Q: How does a binder grip a surface where greasy side chains sit among charges of both signs? It has to cover the hydrophobic parts without stranding polar groups away from water. That is the problem on this bacterial glutaredoxin, and the binder is a nanobody.

The target sequence is: MSGITIYTKKHCSYCVQAKVLLQSKEYLFHEISLEAHPELLLEVMERSGQRTVPQIFVGNQSVGGFTELFQKISNGEFDALIQPST

The starting nanobody is: QVQLVETGGGLVQPGGSLRLSCTASGFTVGDYNMYWVRQAPGKGLEWLSGIYADDGSTSYARSVKGRFTISRDNAKNTLYLQMNSLQPDDTAVYFCVKWGPDPETGIDRLYWGQGTQVTVSS

Predicted starting complex, target first:
Amino acid sequence: MSGITIYTKKHCSYCVQAKVLLQSKEYLFHEISLEAHPELLLEVMERSGQRTVPQIFVGNQSVGGFTELFQKISNGEFDALIQPST
Amino acid sequence: QVQLVETGGGLVQPGGSLRLSCTASGFTVGDYNMYWVRQAPGKGLEWLSGIYADDGSTSYARSVKGRFTISRDNAKNTLYLQMNSLQPDDTAVYFCVKWGPDPETGIDRLYWGQGTQVTVSS
């Protein structure tokens, strides 16, 4: 089972928008503040290939930031990421 | 635009001390989260310490806690890292990092300096 993780910081409008989007679709997610966990900051940037927040992951797979999340939810690709293959 | 220039690196003997400086331009150091990060030869990036804009609090990686001290001088727009009890495995390039919004997009990102070399050897 692939879980959703969102990495955020304070005063981040796109972080708020990403969480609202996930909540509006009733996706369960785990939020990690990179300010509370600064040791994770560089790892998250390397794993995503991006230097921005928010960063969303499904399991170990990088979704990207808010724009990528929105696009993948809109086109159905996000649901494919979170469901196990049989 | 945003610039970070690290100085103060060099060769030091084991047990020695160095103070690194990071002079910022294009922003005020005290307004943003600032970090020190290092990269040892053949290794990935390691976050070392941060000083936070909202309350001025500091945080340290376990590997350097008690030996390194982050500070800032807002009048000189400069971030510091005092490094004591240096050992050979502290040998690395040390980077100053700003975390804050891109002024054009508002999206938070990291801004890096060029780095300064610290070598701990007999």

A: The structures and outcomes here are all computed rather than measured, with each effect judged by comparing predicted interfaces. Residues are numbered sequentially along each chain, not by an antibody scheme. The starting nanobody, our first working design, has no reliable placement on the target.

Q: The first round makes Asp108→Tyr in the binder's CDR3 loop. What happens?

A: The modelled interface deteriorates. A small acid becomes a large aromatic residue, but neither version settles into a trustworthy pose, so contacts cannot explain the difference. Asp108 stays.

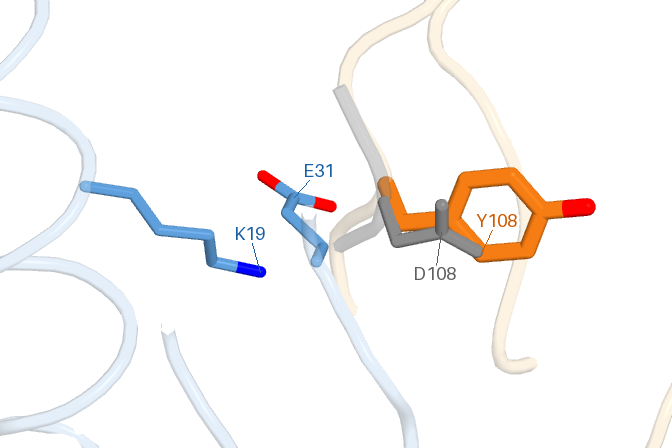
Asp108→Tyr, with the old binder laid onto the new pose, the old side chain gray, the new one orange, and target Lys19 and Glu31 blue. In every panel, a dashed line is a polar contact in that particular model; the description keeps to bonds found in a majority of the models.

Q: What about Asn33→Thr in CDR1?

A: The modelled interface improves greatly. The nanobody now has a credible pose, in which Thr33 hydrogen-bonds to target Glu35 and rests against it. Threonine offers a hydroxyl on a short, branched side chain, which plausibly suits a close approach to that carboxylate. This becomes the working design.

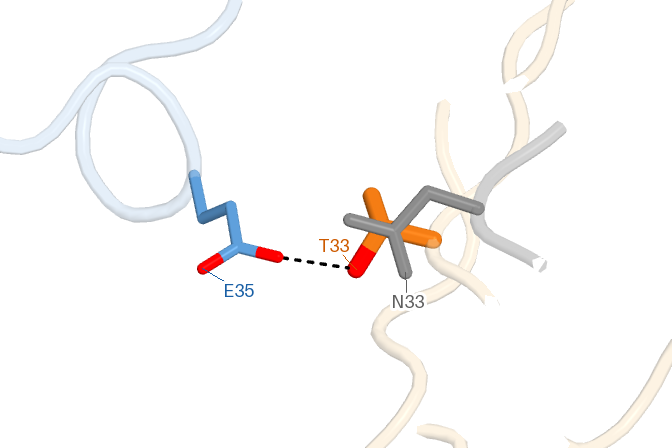
Asn33→Thr beside target Glu35.

Q: Next come Ser59→Gln in CDR2 and Asp108→Glu in CDR3, together.

A: The pair is predicted to be advantageous. Ser59 only grazes target Pro38, whereas the longer glutamine lies against it. Glu108 preserves the aspartate's packing and salt bridge with target Lys9 and its backbone hydrogen bond to target Val53, and adds packing against target Cys12 and Val53. Extra reach may help at both positions, though neither mutation can be credited separately. Both are carried forward.

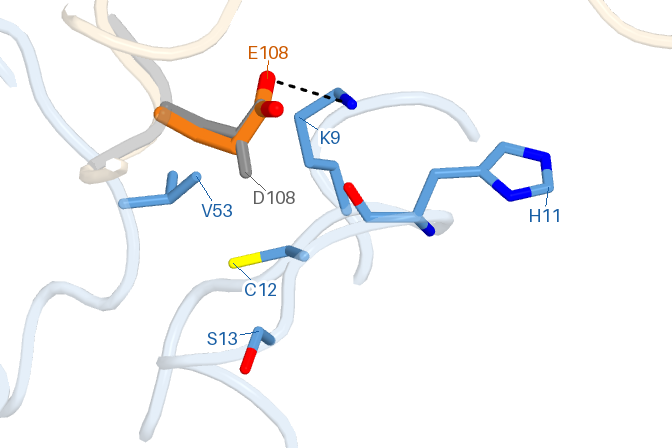
Asp108→Glu among target Lys9, His11, Cys12, Ser13 and Val53.

Q: How does Thr105→Leu in CDR3 fare?

A: It is predicted to be severely damaging. Threonine brushes target Tyr14, while leucine finds no consistent partner. Contacts appear elsewhere, including a backbone hydrogen bond between binder Gly106 and target Tyr14, so the contacts alone do not explain the loss. Leaving a greasy side chain unpartnered is one possible cost.

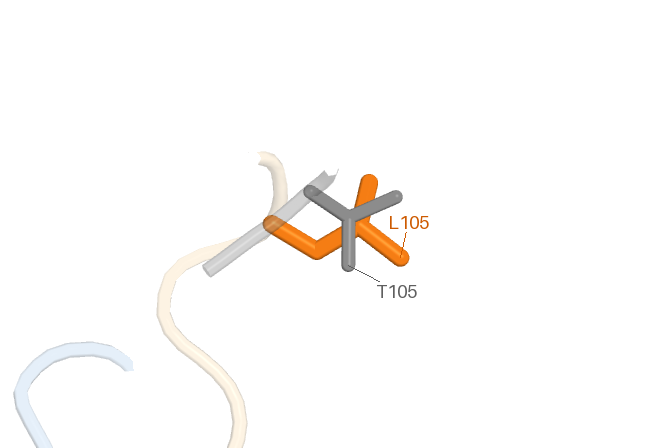
Thr105→Leu, with no target residue near enough to be drawn.

Q: And Thr105→Phe at the same position?

A: The modelled interface deteriorates, though less than with leucine. The ring merely skims target Ser13 and Tyr14, and binder Gly106 again gains its backbone bond. The added bulk apparently finds no pocket to fill, and the working design keeps threonine.

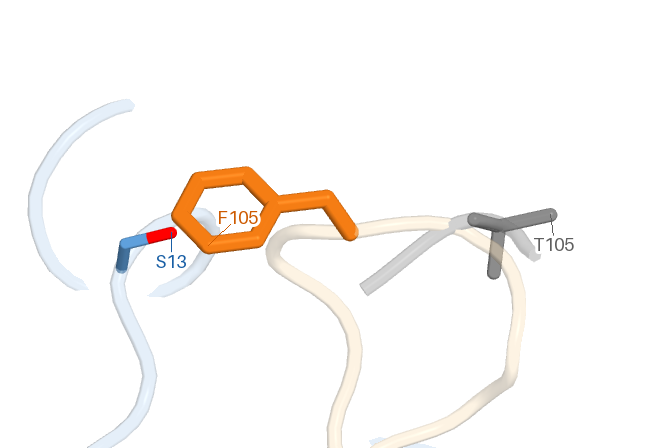
Thr105→Phe near target Ser13.

Q: What does reversing a CDR3 charge with Arg109→Glu do?

A: The modelled interface deteriorates sharply. Arginine has only glancing contact with target Arg51 and Thr52. Glutamate sits against that threonine, and binder Trp99 picks up target Leu34, but the binder's framework Leu45 loses target Leu42. This suggests that a lightly engaged residue can still affect how the whole nanobody sits. Arg109 is retained.

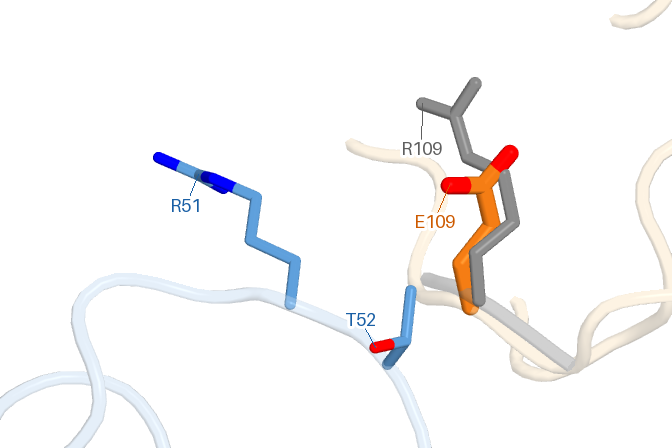
Arg109→Glu with target Arg51 and Thr52.

Q: Suppose Tyr52→Arg in CDR2 is combined with Thr105→Phe.

A: The combination is predicted to be tolerated, with no clear change. Like tyrosine, Arg52 leans on target Glu35, although it also brings a positive charge close to target Lys10. Phe105 remains marginal. Binder Tyr35 gains a hydrogen bond to the backbone of target Leu34, while binder Asp54 loses its bond to target His11. Since Phe105 alone is harmful, arginine may be offsetting it. Neither mutation is adopted.

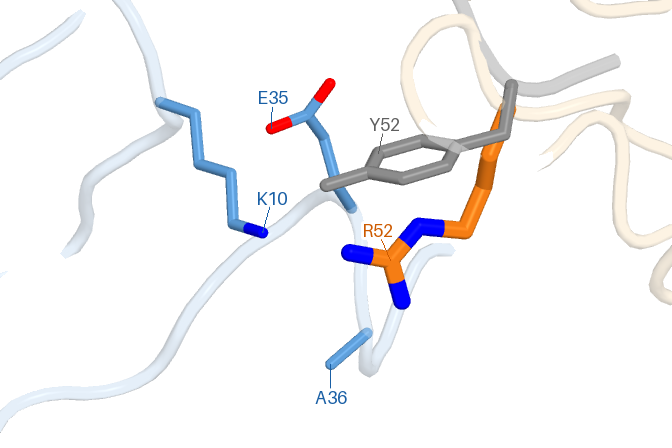
Tyr52→Arg near target Lys10, Glu35 and Ala36.

Q: This round removes a hydroxyl from CDR1 with Tyr35→Phe. What follows?

A: The mutation is predicted to be highly damaging. Either ring packs against target Leu41, but with phenylalanine, binder Leu45 parts from target Leu42 and binder Trp99 gains target Leu34 and Glu35. The hydroxyl may help set the binder's position, although it shows no steady hydrogen bond to the target in the working design. Tyrosine stays.

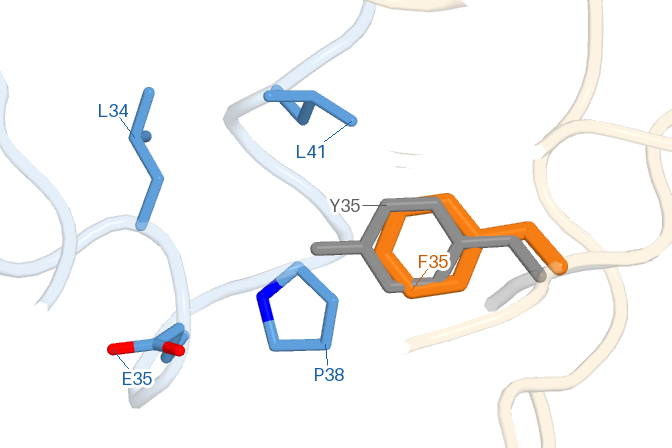
Tyr35→Phe amid target Leu34, Glu35, Pro38 and Leu41.

Q: What of Tyr52→Glu together with Arg109→Asn?

A: Here the modelled interface deteriorates badly. Glu52 only brushes target Lys10 and Glu35, giving up tyrosine's packing on the latter, perhaps because the two acids repel. Asn109 is as lightly engaged as arginine. Binder Glu108 and Leu110 also lose their backbone hydrogen bonds to target Val53 and Arg51, respectively, suggesting a loosened CDR3. The blame cannot be divided, and both mutations are dropped.

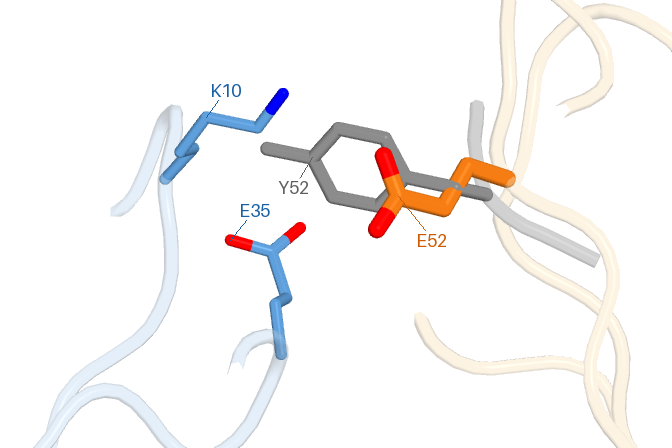
Tyr52→Glu beside target Lys10 and Glu35.

Q: How about Trp99→Leu in CDR3?

A: That is predicted to be very damaging. The broad indole spans target Lys9, Leu41, Thr52 and Val53, whereas leucine reaches only the lysine. In the framework, binder Leu45 loses target Leu42 and binder Trp112 loses target Arg51. Hydrophobic character alone seems insufficient without the size to bridge the target's helix and loops. Tryptophan is kept.

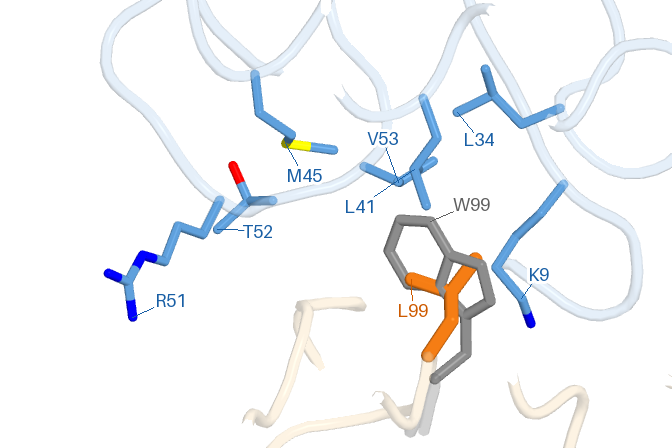
Trp99→Leu with surrounding target residues, including Lys9, Leu41, Thr52 and Val53.

Q: The next round pairs Tyr52→Lys with Arg109→Phe. What is the result?

A: The modelled interface deteriorates drastically. The nanobody can no longer be placed with confidence, so there is nothing reliable to compare with tyrosine's packing on target Glu35 or arginine's light contacts. Either mutation or both could be responsible, and neither goes forward.

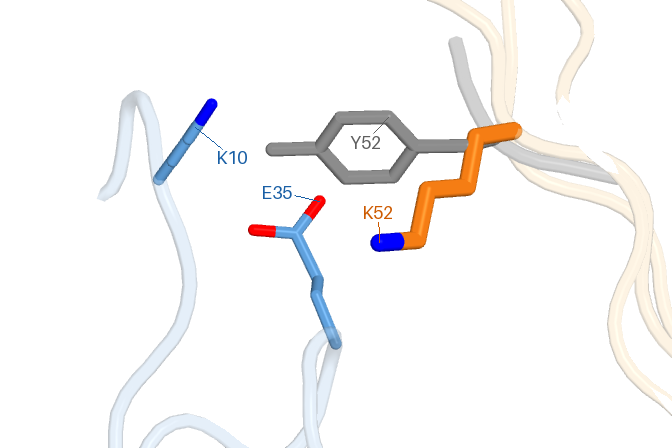
Tyr52→Lys with target Lys10 and Glu35.

Q: And Tyr35→Phe along with Glu108→Asp?

A: Together they are predicted to be strongly damaging. Phe35 still meets target Leu41, and Asp108 keeps glutamate's packing, salt bridge and backbone bond, so the local contacts offer no explanation. Because Tyr35→Phe is already very costly alone, this round says little about the best length for the acid. The working design is unchanged.

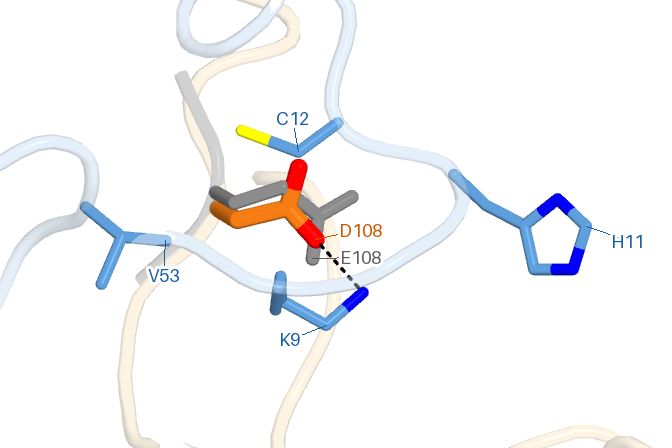
Glu108→Asp among target Lys9, His11, Cys12 and Val53.

Q: What happens with Thr105→Ile?

A: The modelled interface deteriorates steeply. Isoleucine keeps threonine's branching and its faint contact with target Tyr14, but lacks the hydroxyl. Some packing appears elsewhere, while binder Asp54 loses its hydrogen bond to target His11. Leucine, phenylalanine and isoleucine each do worse as single mutations, so a small polar residue seems preferable. Thr105 remains.

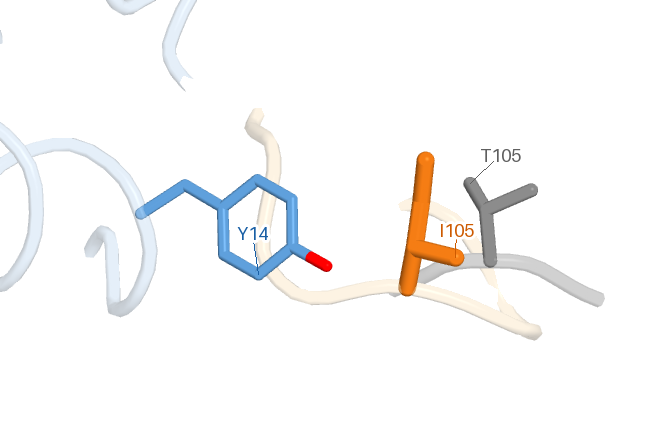
Thr105→Ile next to target Tyr14.

Q: What does Tyr35→Val do in CDR1?

A: It is predicted to be severely damaging. Tyrosine reaches target Leu41, while the short valine makes no lasting target contact. Taken with the phenylalanine result, this suggests that both the ring's reach and its hydroxyl matter, and the working design retains Tyr35.

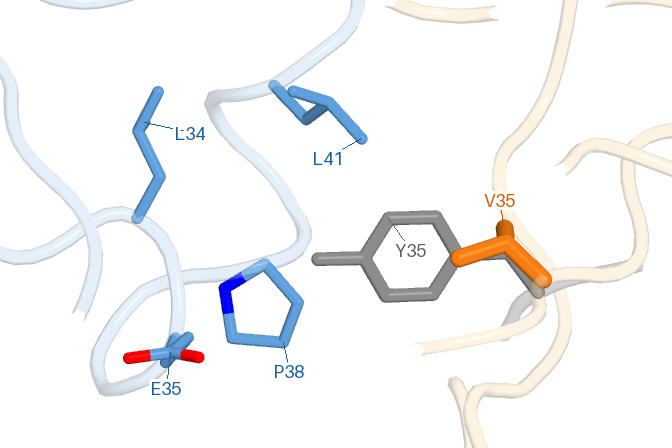
Tyr35→Val with target Leu34, Glu35, Pro38 and Leu41.

Q: How does Tyr52→Leu fare in CDR2?

A: The modelled interface improves. Leucine packs against target Glu35 as tyrosine does, and binder Gln59 gains a hydrogen bond to that glutamate's backbone. A smaller, uncharged side chain may let CDR2 settle more comfortably. The same bond appears with the Glu52 and Asn109 pair, however, so it is no guarantee of a gain. Leu52 joins the working design.

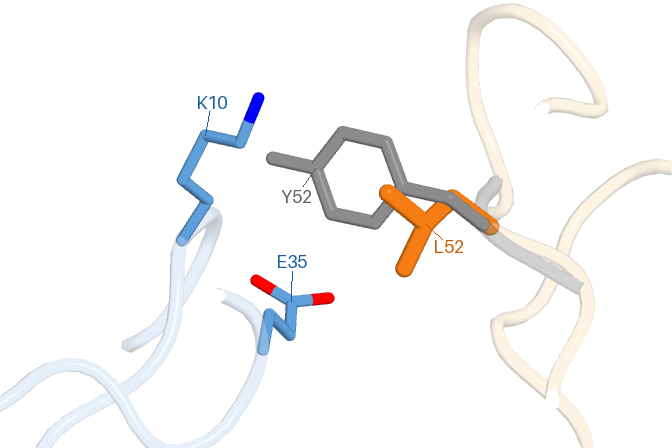
Tyr52→Leu beside target Lys10 and Glu35.

Q: What about lengthening a nearby acid with Asp54→Glu?

A: This is predicted to be tolerated, leaving the interface about level. Aspartate's hydrogen bond to target His11 gives way to packing and a salt bridge with target Lys10. One polar interaction seems to substitute for another, and Asp54 stays.

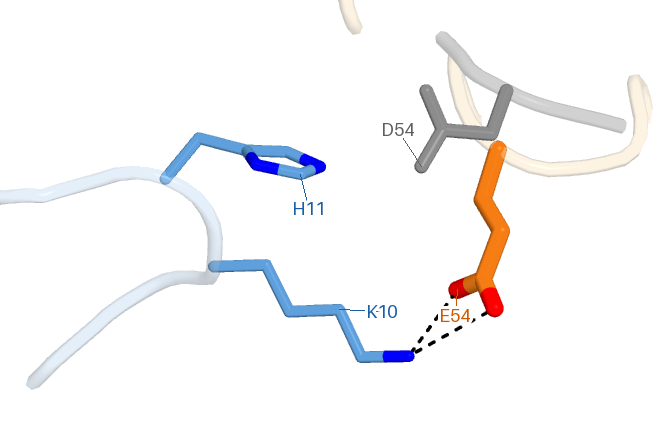
Asp54→Glu near target Lys10 and His11.

Q: And swapping isomers in CDR3, with Leu110→Ile?

A: The modelled interface deteriorates greatly. Isoleucine keeps the packing against target Met45 and Arg51, and the backbone bond to that arginine, but loses target Leu41. Moving the branch closer to the backbone probably spoils the fit to this hydrophobic patch, and new contacts elsewhere do not compensate. Leucine is retained.

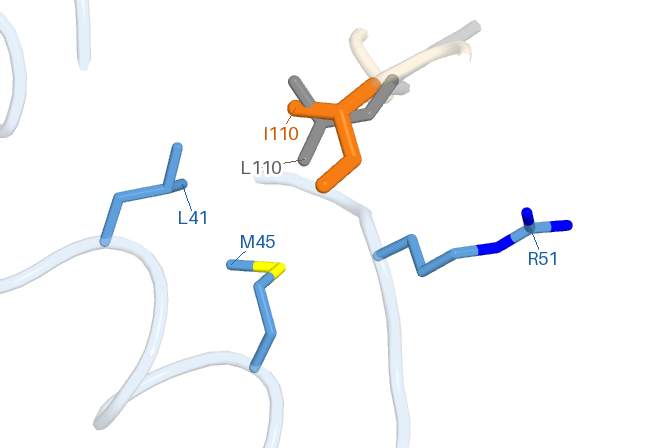
Leu110→Ile with target Leu41, Met45 and Arg51.

Q: What does Arg109→Glu do now that the binder carries Leu52?

A: Once more it is predicted to be highly damaging. Glutamate again trades arginine's light contacts for packing on target Thr52, and binder Leu45 again loses target Leu42. This time binder Leu110 also stops packing against target Arg51. An acid near that arginine might look attractive, but no salt bridge appears in either background. Arg109 stays.

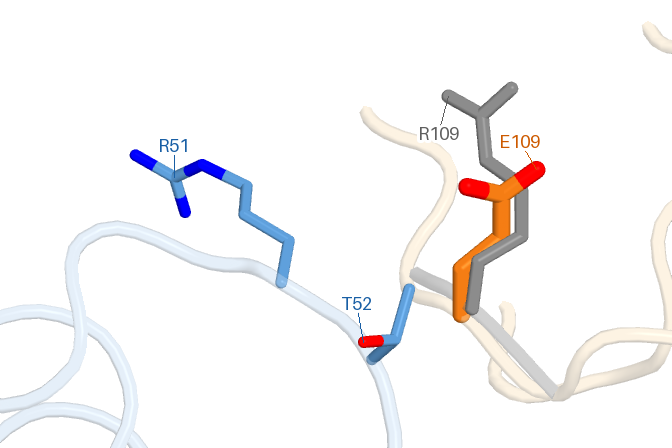
Arg109→Glu alongside target Arg51 and Thr52.

Q: Which design comes out best overall?

A: The one carrying Asn33→Thr, Tyr52→Leu, Ser59→Gln and Asp108→Glu. Its modelled interface is confident and greatly improved over the start.

Its sequence is: QVQLVETGGGLVQPGGSLRLSCTASGFTVGDYTMYWVRQAPGKGLEWLSGILADDGSTQYARSVKGRFTISRDNAKNTLYLQMNSLQPDDTAVYFCVKWGPDPETGIERLYWGQGTQVTVSS

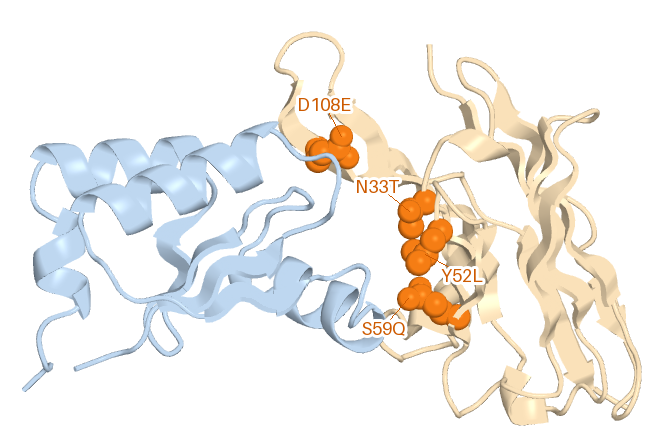
The whole final complex, with the target pale blue, the binder pale orange and the side chains that differ from the start as orange spheres.

Q: So what does this target want from a binder?

A: The predictions favor a closely fitted hydrophobic center. Binder Tyr35, Trp99 and Leu110 converge on target Leu41, and every replacement tried for them is costly. Framework Val37, Leu45 and Trp112 cover target Leu42, framework Trp47 meets target Pro38, and binder Ile107 lies against target Tyr14 and Thr52, though none of these is tested by mutation.

Around that center, they favor well-placed polar groups. An acid at binder position 108 pairs with target Lys9, and the CDR3 backbone bonds to target Arg51 and Val53. Target Glu35 is met by the binder's small hydroxyl-bearing Thr33, the largest single gain, along with Leu52 for packing and Gln59 for a bond to its backbone. Either acid serves at binder position 54.

The predictions argue against larger hydrophobic residues at binder position 105, an acid at 109, shrinking Trp99, moving the branch of Leu110 and removing the hydroxyl of Tyr35. They also favor judging the interface as a whole, since many damaging mutations gain contacts, and even the lightly engaged Thr105 and Arg109 are worth keeping.